Fitting a minibinder to the strand edge of a YolD-like protein

The edge of a beta strand poses two chemical problems at once. Its backbone offers hydrogen bonds in a fixed geometry, while its side chains present their own mix of greasy surface and charge. Our target, a YolD-like protein from Paenibacillaceae (possibly a single domain of it), has such an edge, and its partner is an 88-residue minibinder. Every structure here, and every gain, loss or tie, is a computational estimate rather than a measurement.

The target sequence: MMIPTEMQWNALLQRHATVTIHAKGQQVTGDLYNVTDEQVILIVPSKQDLFEVISRTDIDDISW

The starting binder: MKYLLFRVASDKDLANAVKEGEKIAKEILGIKSGKIYVFVVKKNGKIRGAVLRVADEDESIEDIVRELAKLVEASEEDIVPLKEFPLN

The two are predicted to dock like this:
């Protein structure tokens, strides 16, 4: 299980890194748009009008 | 022209998604006025997601459902309108 530290989140966000997040038994891949205390928000590259909103407490694992 | 997709599995999660989605629209997306349309996405009769459409103006629910079904790769019958409200 790999969860970024706050410093790692900030670094990933600054470069709009592409990440794969496993949460609630599903996987979502997208570019980091924003990270708050409560959520991670991704843009799915093939669906530019769609933001995936993932609760940070639901995250089981992230890879980048 | 923004959609916020929350992956939810219960009515409790749905209520939270609507609350958080309005906050995201205002605070992160910087949208100060407009309208929010809320939809439930189902699969096999079960709630799988909530989608908030953030719009500048009034829009056709049927047009949104058609566009959303393509976007999330679901049938239109699995996209259920729930409510709409102004974003102030």
């Amino acid at each position: 299980m790999m969860i970024p530290t706050e410093m790692q989140w900030n670094a990933l966000l600054q470069r709009h890194a592409t990440v794969t997040i496993h949460a609630k038994g599903q996987q979502v891949t997208g570019d980091l748009y924003n990270v708050t205390d409560e959520q991670v928000i991704l843009i799915v590259p093939s669906k530019q009008d769609l933001f995936e909103v993932i609760s940070r407490t639901d995250i089981d694992d992230i890879s980048w | 022209m923004k959609y916020l997709l929350f992956r939810v599995a219960s009515d409790k999660d749905l209520a939270n998604a609507v609350k958080e989605g309005e906050k995201i629209a205002k605070e992160i997306l910087g949208i100060k006025s407009g309208k929010i349309y809320v939809f439930v996405v189902k699969k096999n009769g079960k709630i799988r997601g909530a989608v908030l459409r953030v719009a500048d103006e009034d829009e056709s629910i049927e047009d949104i459902v058609r566009e959303l079904a393509k976007l999330v790769e679901a049938s239109e019958e699995d996209i259920v309108p729930l409510k709409e409200f102004p974003l102030n």

In the starting model, Tyr3 and Leu5 on the binder's first strand make backbone hydrogen bonds along target Asp49, Phe51 and Val53. The binder's first helix lies against target Tyr33, Asn34 and Ile41, and its second reaches target Lys47. In each round, a script makes one or two swaps in the best design so far, which we call the template.

Round 1 tries E20Q in the first helix. If the binder is given this swap, it will likely bind the target no differently. Glu20 hydrogen-bonds to target Gln39, whereas glutamine only grazes Gln39 and its neighbor Glu38. That bond seems to count for little, and the template stays as it is.

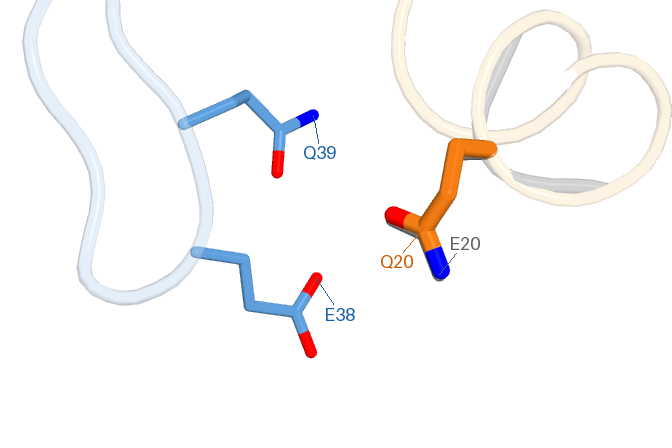
E20Q beside target Glu38 and Gln39, with the old side chain gray, the new one orange and target residues blue. In every panel, a dashed line is a polar contact in that particular model; the text counts only contacts that most of the models share.

In round 2, where L4W is made, predicted affinity drops sharply. Leu4, on the first strand, rests against target Phe51 and Val53. With tryptophan there, the binder cannot be placed reliably, perhaps because the double ring is too large to fit beside the paired strands. Leucine stays.

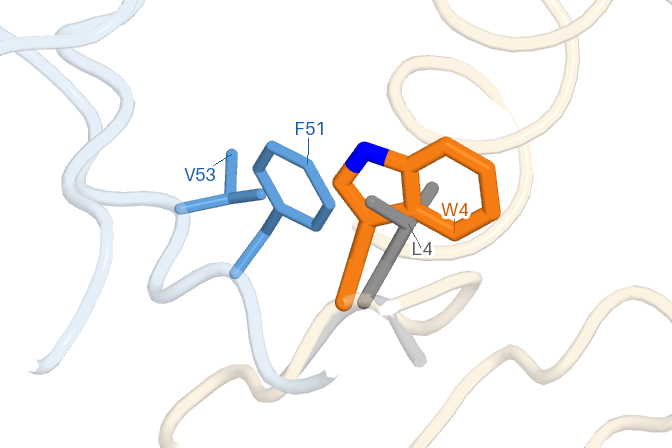
L4W laid onto the earlier design's pose, with target Phe51 and Val53.

Round 3 brings R48D, which produces predicted binding equivalent to the template's. Both side chains, on the binder's third strand, only brush target Gln26, so there is probably little for a charge reversal to disturb. The swap is not kept.

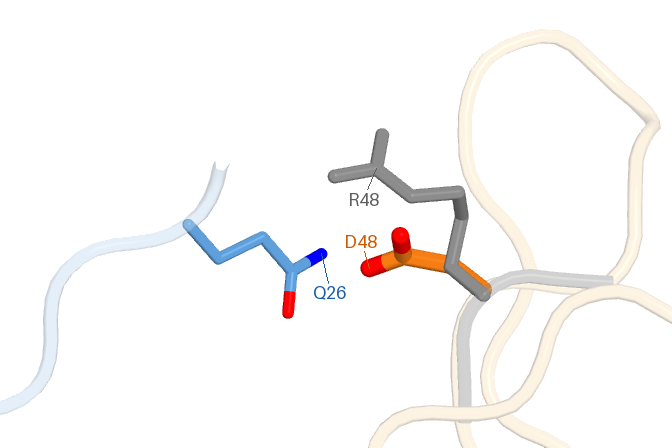
R48D beside target Gln26.

If the binder is given E73V, as in round 4, it will likely bind far worse. Glu73 sits in a loop with only a glancing contact to target Lys47, yet the valine variant has no dependable docked arrangement. So faint a contact does not explain the loss. Glutamate remains.

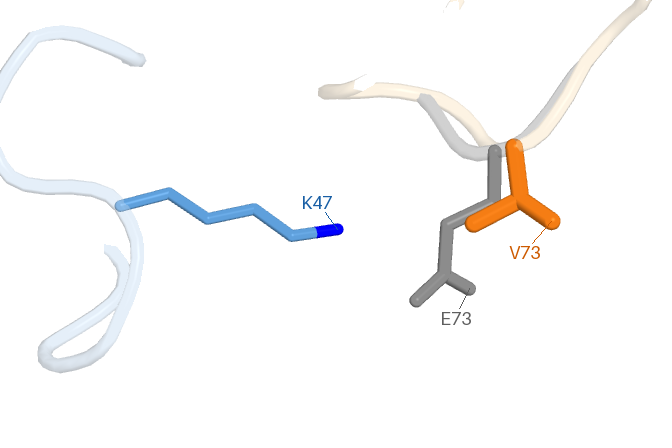
E73V laid onto the earlier design's pose, with target Lys47.

Where E20N is made in round 5, predicted affinity is preserved. The shorter asparagine gives up the hydrogen bond to target Gln39 and hardly reaches that residue. Again the bond looks dispensable, and the starting design remains the template.

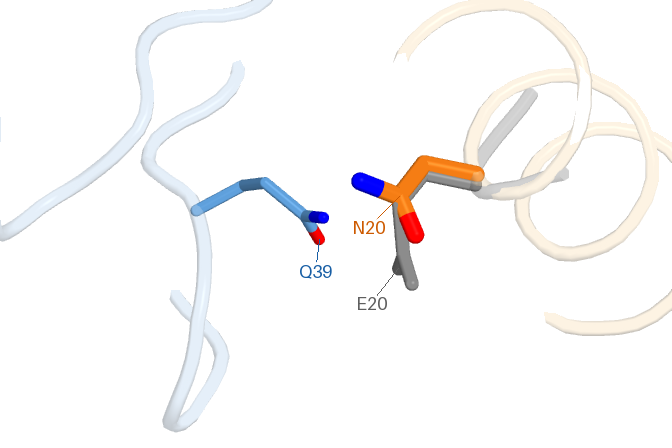
E20N beside target Gln39.

Round 6 pairs D13E with I64K and produces tighter predicted binding than the template. On the first helix, Glu13 keeps the salt bridge that Asp13 makes with target Lys24. On the second, neither Ile64 nor Lys64 has a lasting target contact. The longer acid may reach its partner more comfortably, or lysine may suit the binder's own surface, but the two effects cannot be separated. Both swaps enter the template.

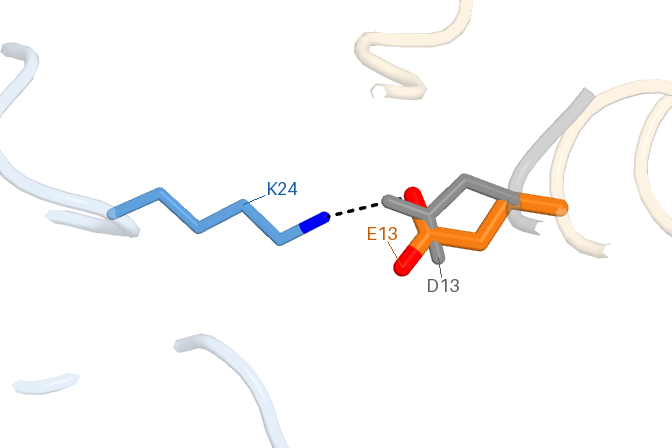
D13E beside target Lys24.

If the binder is given K2Y and I28L in round 7, it will likely bind much as before. On the first strand, Tyr2 still leans on target Phe51 but lacks lysine's salt bridge to Asp49. On the first helix, Leu28 holds target Tyr33 and Asn34 while letting go of Ile41. Binder Leu4 also loses target Val53. These losses appear minor or offset, and neither swap is kept.

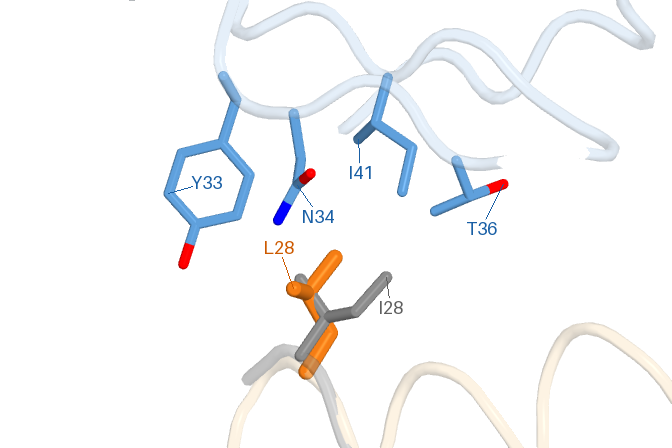
I28L among target Tyr33, Asn34, Thr36 and Ile41.

Where I28R is made in round 8, computed affinity falls steeply. Ile28 nestles against target Tyr33, Asn34 and Ile41, while the arginine variant settles into no convincing pose. A long, charged side chain is probably costly to bury against this largely nonpolar patch. Isoleucine stays.

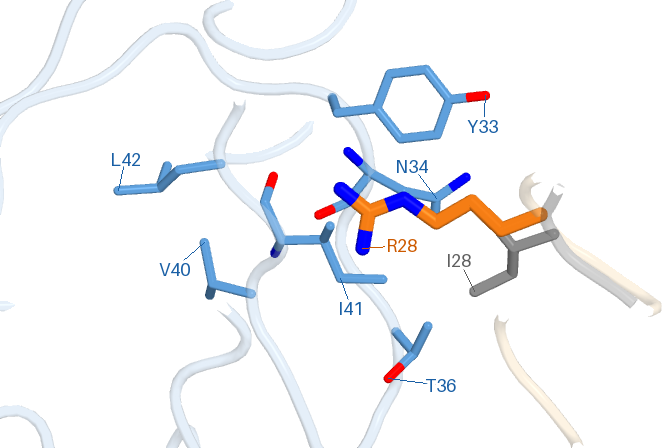
I28R laid onto the earlier design's pose, with target residues including Tyr33, Asn34 and Ile41.

Round 9 combines F6I and E20N, producing far looser predicted binding than the template. Ile6, on the first strand, still meets target Val53, and Asn20 this time keeps the hydrogen bond to target Gln39. Binder Leu71 loses target Leu50, while binder Arg48 gains contact with target Gln26. Since E20N alone is neutral on the earlier template, suspicion falls on losing the aromatic ring, although F6I is not tested alone. Both are dropped.

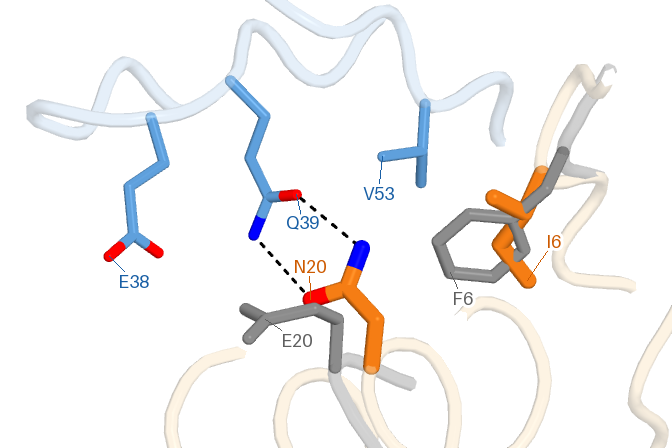
F6I and E20N with target Glu38, Gln39 and Val53.

If the binder is given L5Y and I28V in round 10, it will likely bind about equally well. Like leucine, Tyr5 pairs its backbone with target Phe51 and Val53 and lies against Glu52. Val28 retains isoleucine's contacts with target Tyr33, Asn34 and Ile41, suggesting that a smaller branched hydrocarbon can serve there. The template is unchanged.

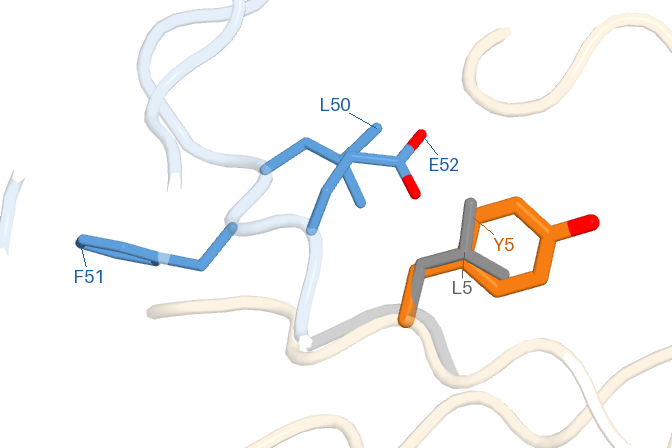
L5Y beside target Leu50, Phe51 and Glu52.

Where L5R is made in round 11, predicted affinity climbs. Arg5 preserves the backbone pairing and still lies along target Glu52, but now also forms a salt bridge with it. Arginine's stem can plausibly do leucine's packing job while its tip supplies the positive charge that leucine and tyrosine lack. The swap joins the template.

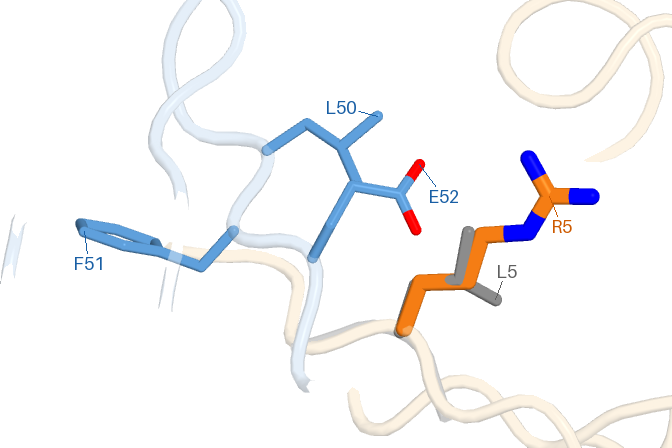
L5R beside target Leu50, Phe51 and Glu52.

Round 12 introduces M1P and K46E, which produce predicted binding on a par with the template's. At the binder's tip, proline skims target Asp49 just as methionine does. Position 46, on the third strand, has no stable target contact with either charge. Binder Lys2 loses its packing against Asp49 at no evident cost. Neither swap is carried forward.

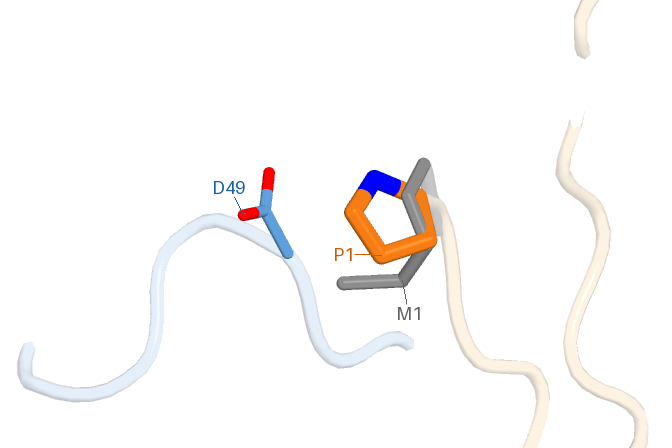
M1P beside target Asp49.

If the binder is given Y37N in round 13, it will likely bind no differently. Neither residue at this second-strand position consistently reaches the target, which fits the tie, although binder Lys2 again eases away from target Asp49. Tyrosine stays.

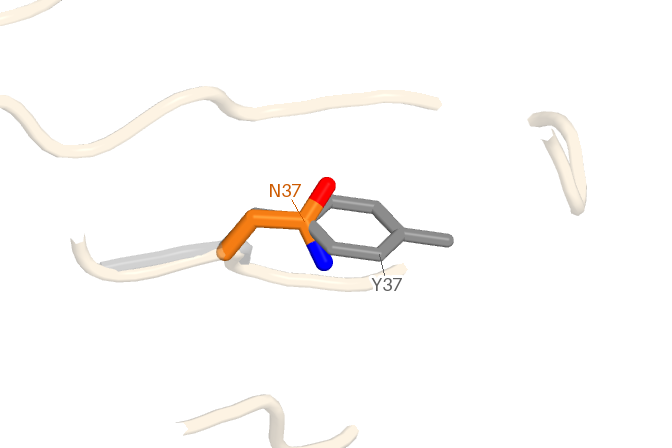
Y37N, with no target residue close enough to be drawn.

Where R7L and E20T are made in round 14, predicted affinity rises. Arg7, on the first strand, hydrogen-bonds to target Gln26 and forms a salt bridge with Glu52, whereas Leu7 tucks against target Ala23, Lys24 and Gln26. Thr20 trades the hydrogen bond to target Gln39 for packing and removes a negative charge from beside target Glu38. Elsewhere, binder Arg48 gains a backbone hydrogen bond with target Gln26, and binder Ile28 loses target Tyr33.

With Arg5 already serving target Glu52, position 7 may be more useful for packing, and reduced repulsion at position 20 may help too. Neither swap can claim the gain alone, and both go into the template.

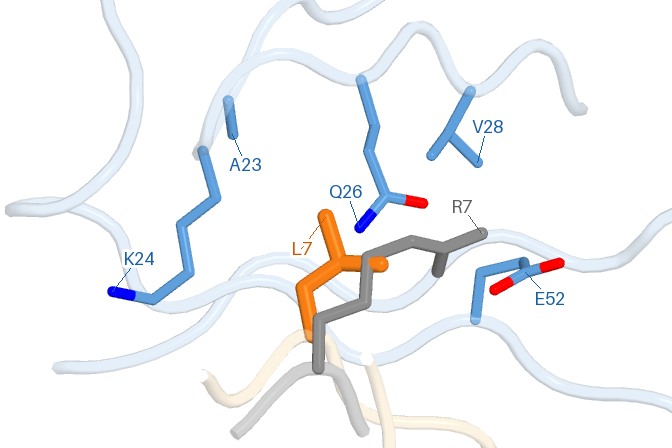
R7L among target Ala23, Lys24, Gln26, Val28 and Glu52.

Round 15's F6Y, compared with the template, produces looser predicted binding. The ring still sits on target Val53, but binder Thr20 switches from packing to hydrogen bonding with target Gln39, and binder Arg48 loses its backbone bond with target Gln26. The added hydroxyl may nudge a closely fitted interface out of place. Phenylalanine stays.

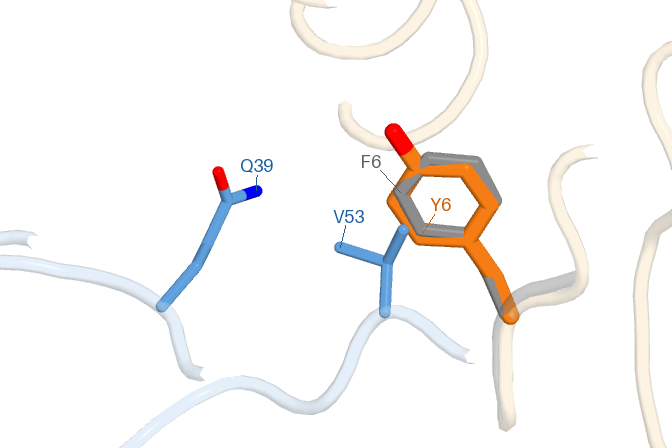
F6Y beside target Gln39 and Val53.

If the binder is given L7E and L29A in round 16, it will likely bind far worse. Glu7 merely brushes target Lys24 and Gln26, where leucine fits snugly. On the first helix, Ala29 gives up leucine's hold on target Tyr33 and Phe51. Binder Ile28 also parts from target Asn34 and Ile41, and binder Arg48 loses its bond with target Gln26. Lost packing in two regions is a likely cause, though each swap's share is unknown. Both are discarded.

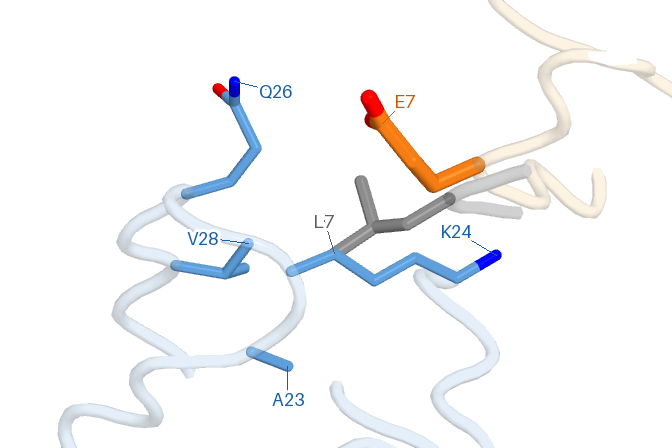
L7E among target Ala23, Lys24, Gln26 and Val28.

Where E73R is made in round 17, predicted affinity holds steady. In this template Glu73 forms a salt bridge with target Lys47, and arginine puts a like charge there instead. The bridge therefore seems unimportant. Given the result with valine, the loop may simply prefer a long, polar side chain. Glutamate is retained.

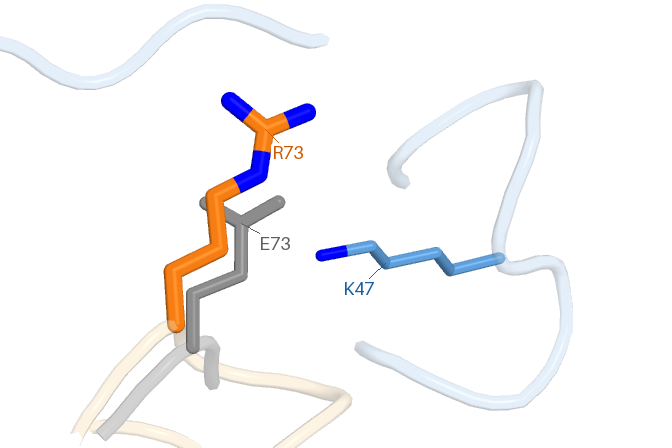
E73R beside target Lys47.

Round 18 pairs R5K with R66E and produces predicted binding equivalent to the template's. Lys5 keeps both the backbone pairing and the salt bridge to target Glu52, suggesting that either positive side chain will do. Position 66, on the second helix, makes no lasting target contact before or after, and binder Leu7 loses touch with target Gln26. The template stands.

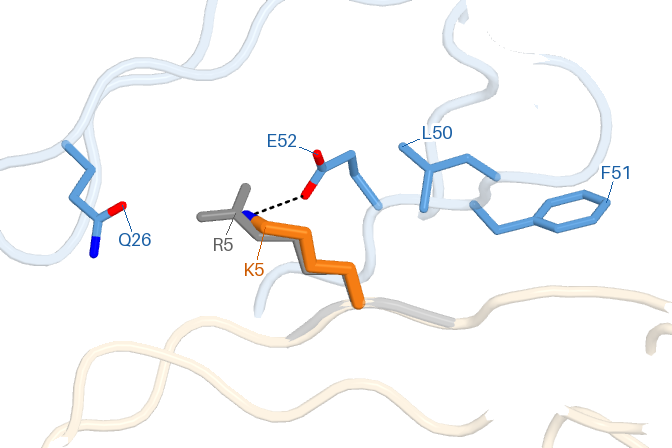
R5K with target Gln26, Leu50, Phe51 and Glu52.

If the binder is given M1K and L29Y in round 19, it will likely bind much more weakly. Lys1, like methionine, scarcely meets target Asp49, while Tyr29 keeps target Phe51 but loses Tyr33. Binder Lys2 loses its salt bridge to target Asp49, and binder Ile24 and Ile28 come away from target Ile41 and Asn34, respectively. The bulkier ring may unseat the first helix, though a role for Lys1 cannot be excluded. Neither is kept.

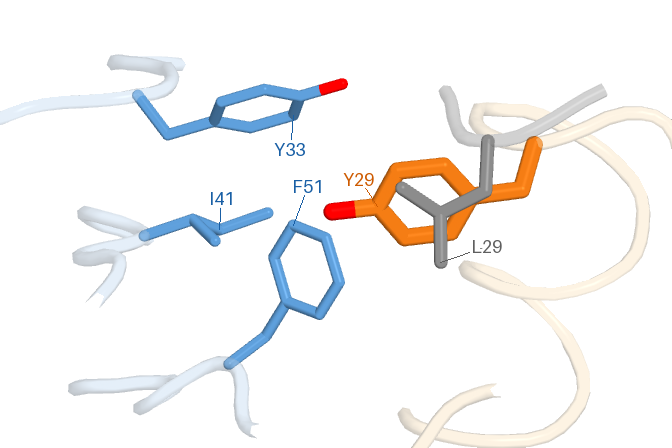
L29Y among target Tyr33, Ile41 and Phe51.

The best design overall is the template from round 14. It carries L5R, R7L, D13E, E20T and I64K, and is predicted to bind far better than the start, with a confidently modelled interface.

Its sequence: MKYLRFLVASDKELANAVKTGEKIAKEILGIKSGKIYVFVVKKNGKIRGAVLRVADEDESIEDKVRELAKLVEASEEDIVPLKEFPLN

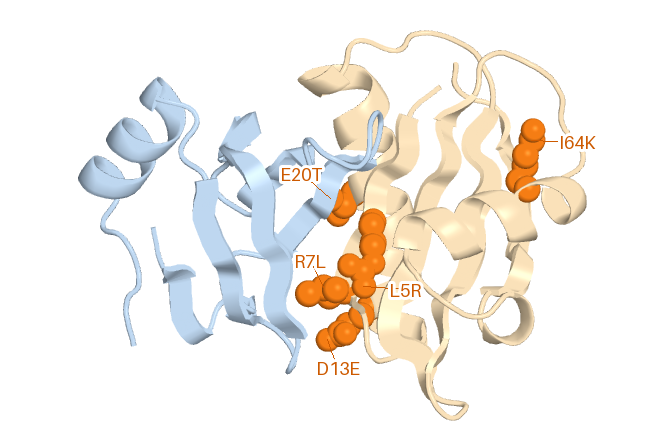
The whole final complex, with the target pale blue, the binder pale orange and side chains that differ from the start as orange spheres.

For this target, the predictions favor a binder strand that pairs through positions 3 and 5 with the backbone of target Asp49, Phe51 and Val53. Along it, they favor leucine at 4, phenylalanine at 6 and a positive side chain at 5 to meet target Glu52. Leucine at 7, against target Ala23, Lys24 and Gln26, is favored together with threonine at 20. The first helix does best with aliphatic side chains at 24, 28 and 29, covering the patch around target Tyr33, Ile41 and Phe51. Glutamate at 13 bridges to target Lys24, though its gain is seen only alongside lysine at 64.

The predictions argue against tryptophan at 4, tyrosine at 6, arginine at 28 and valine at 73. Paired swaps also cast doubt on isoleucine at 6, glutamate at 7, and alanine or tyrosine at 29. Charge reversals at 46, 48, 66 and 73 make little predicted difference, so the favored binder keeps its nonpolar side chains closely fitted and places a complementary charge directly across the paired strands.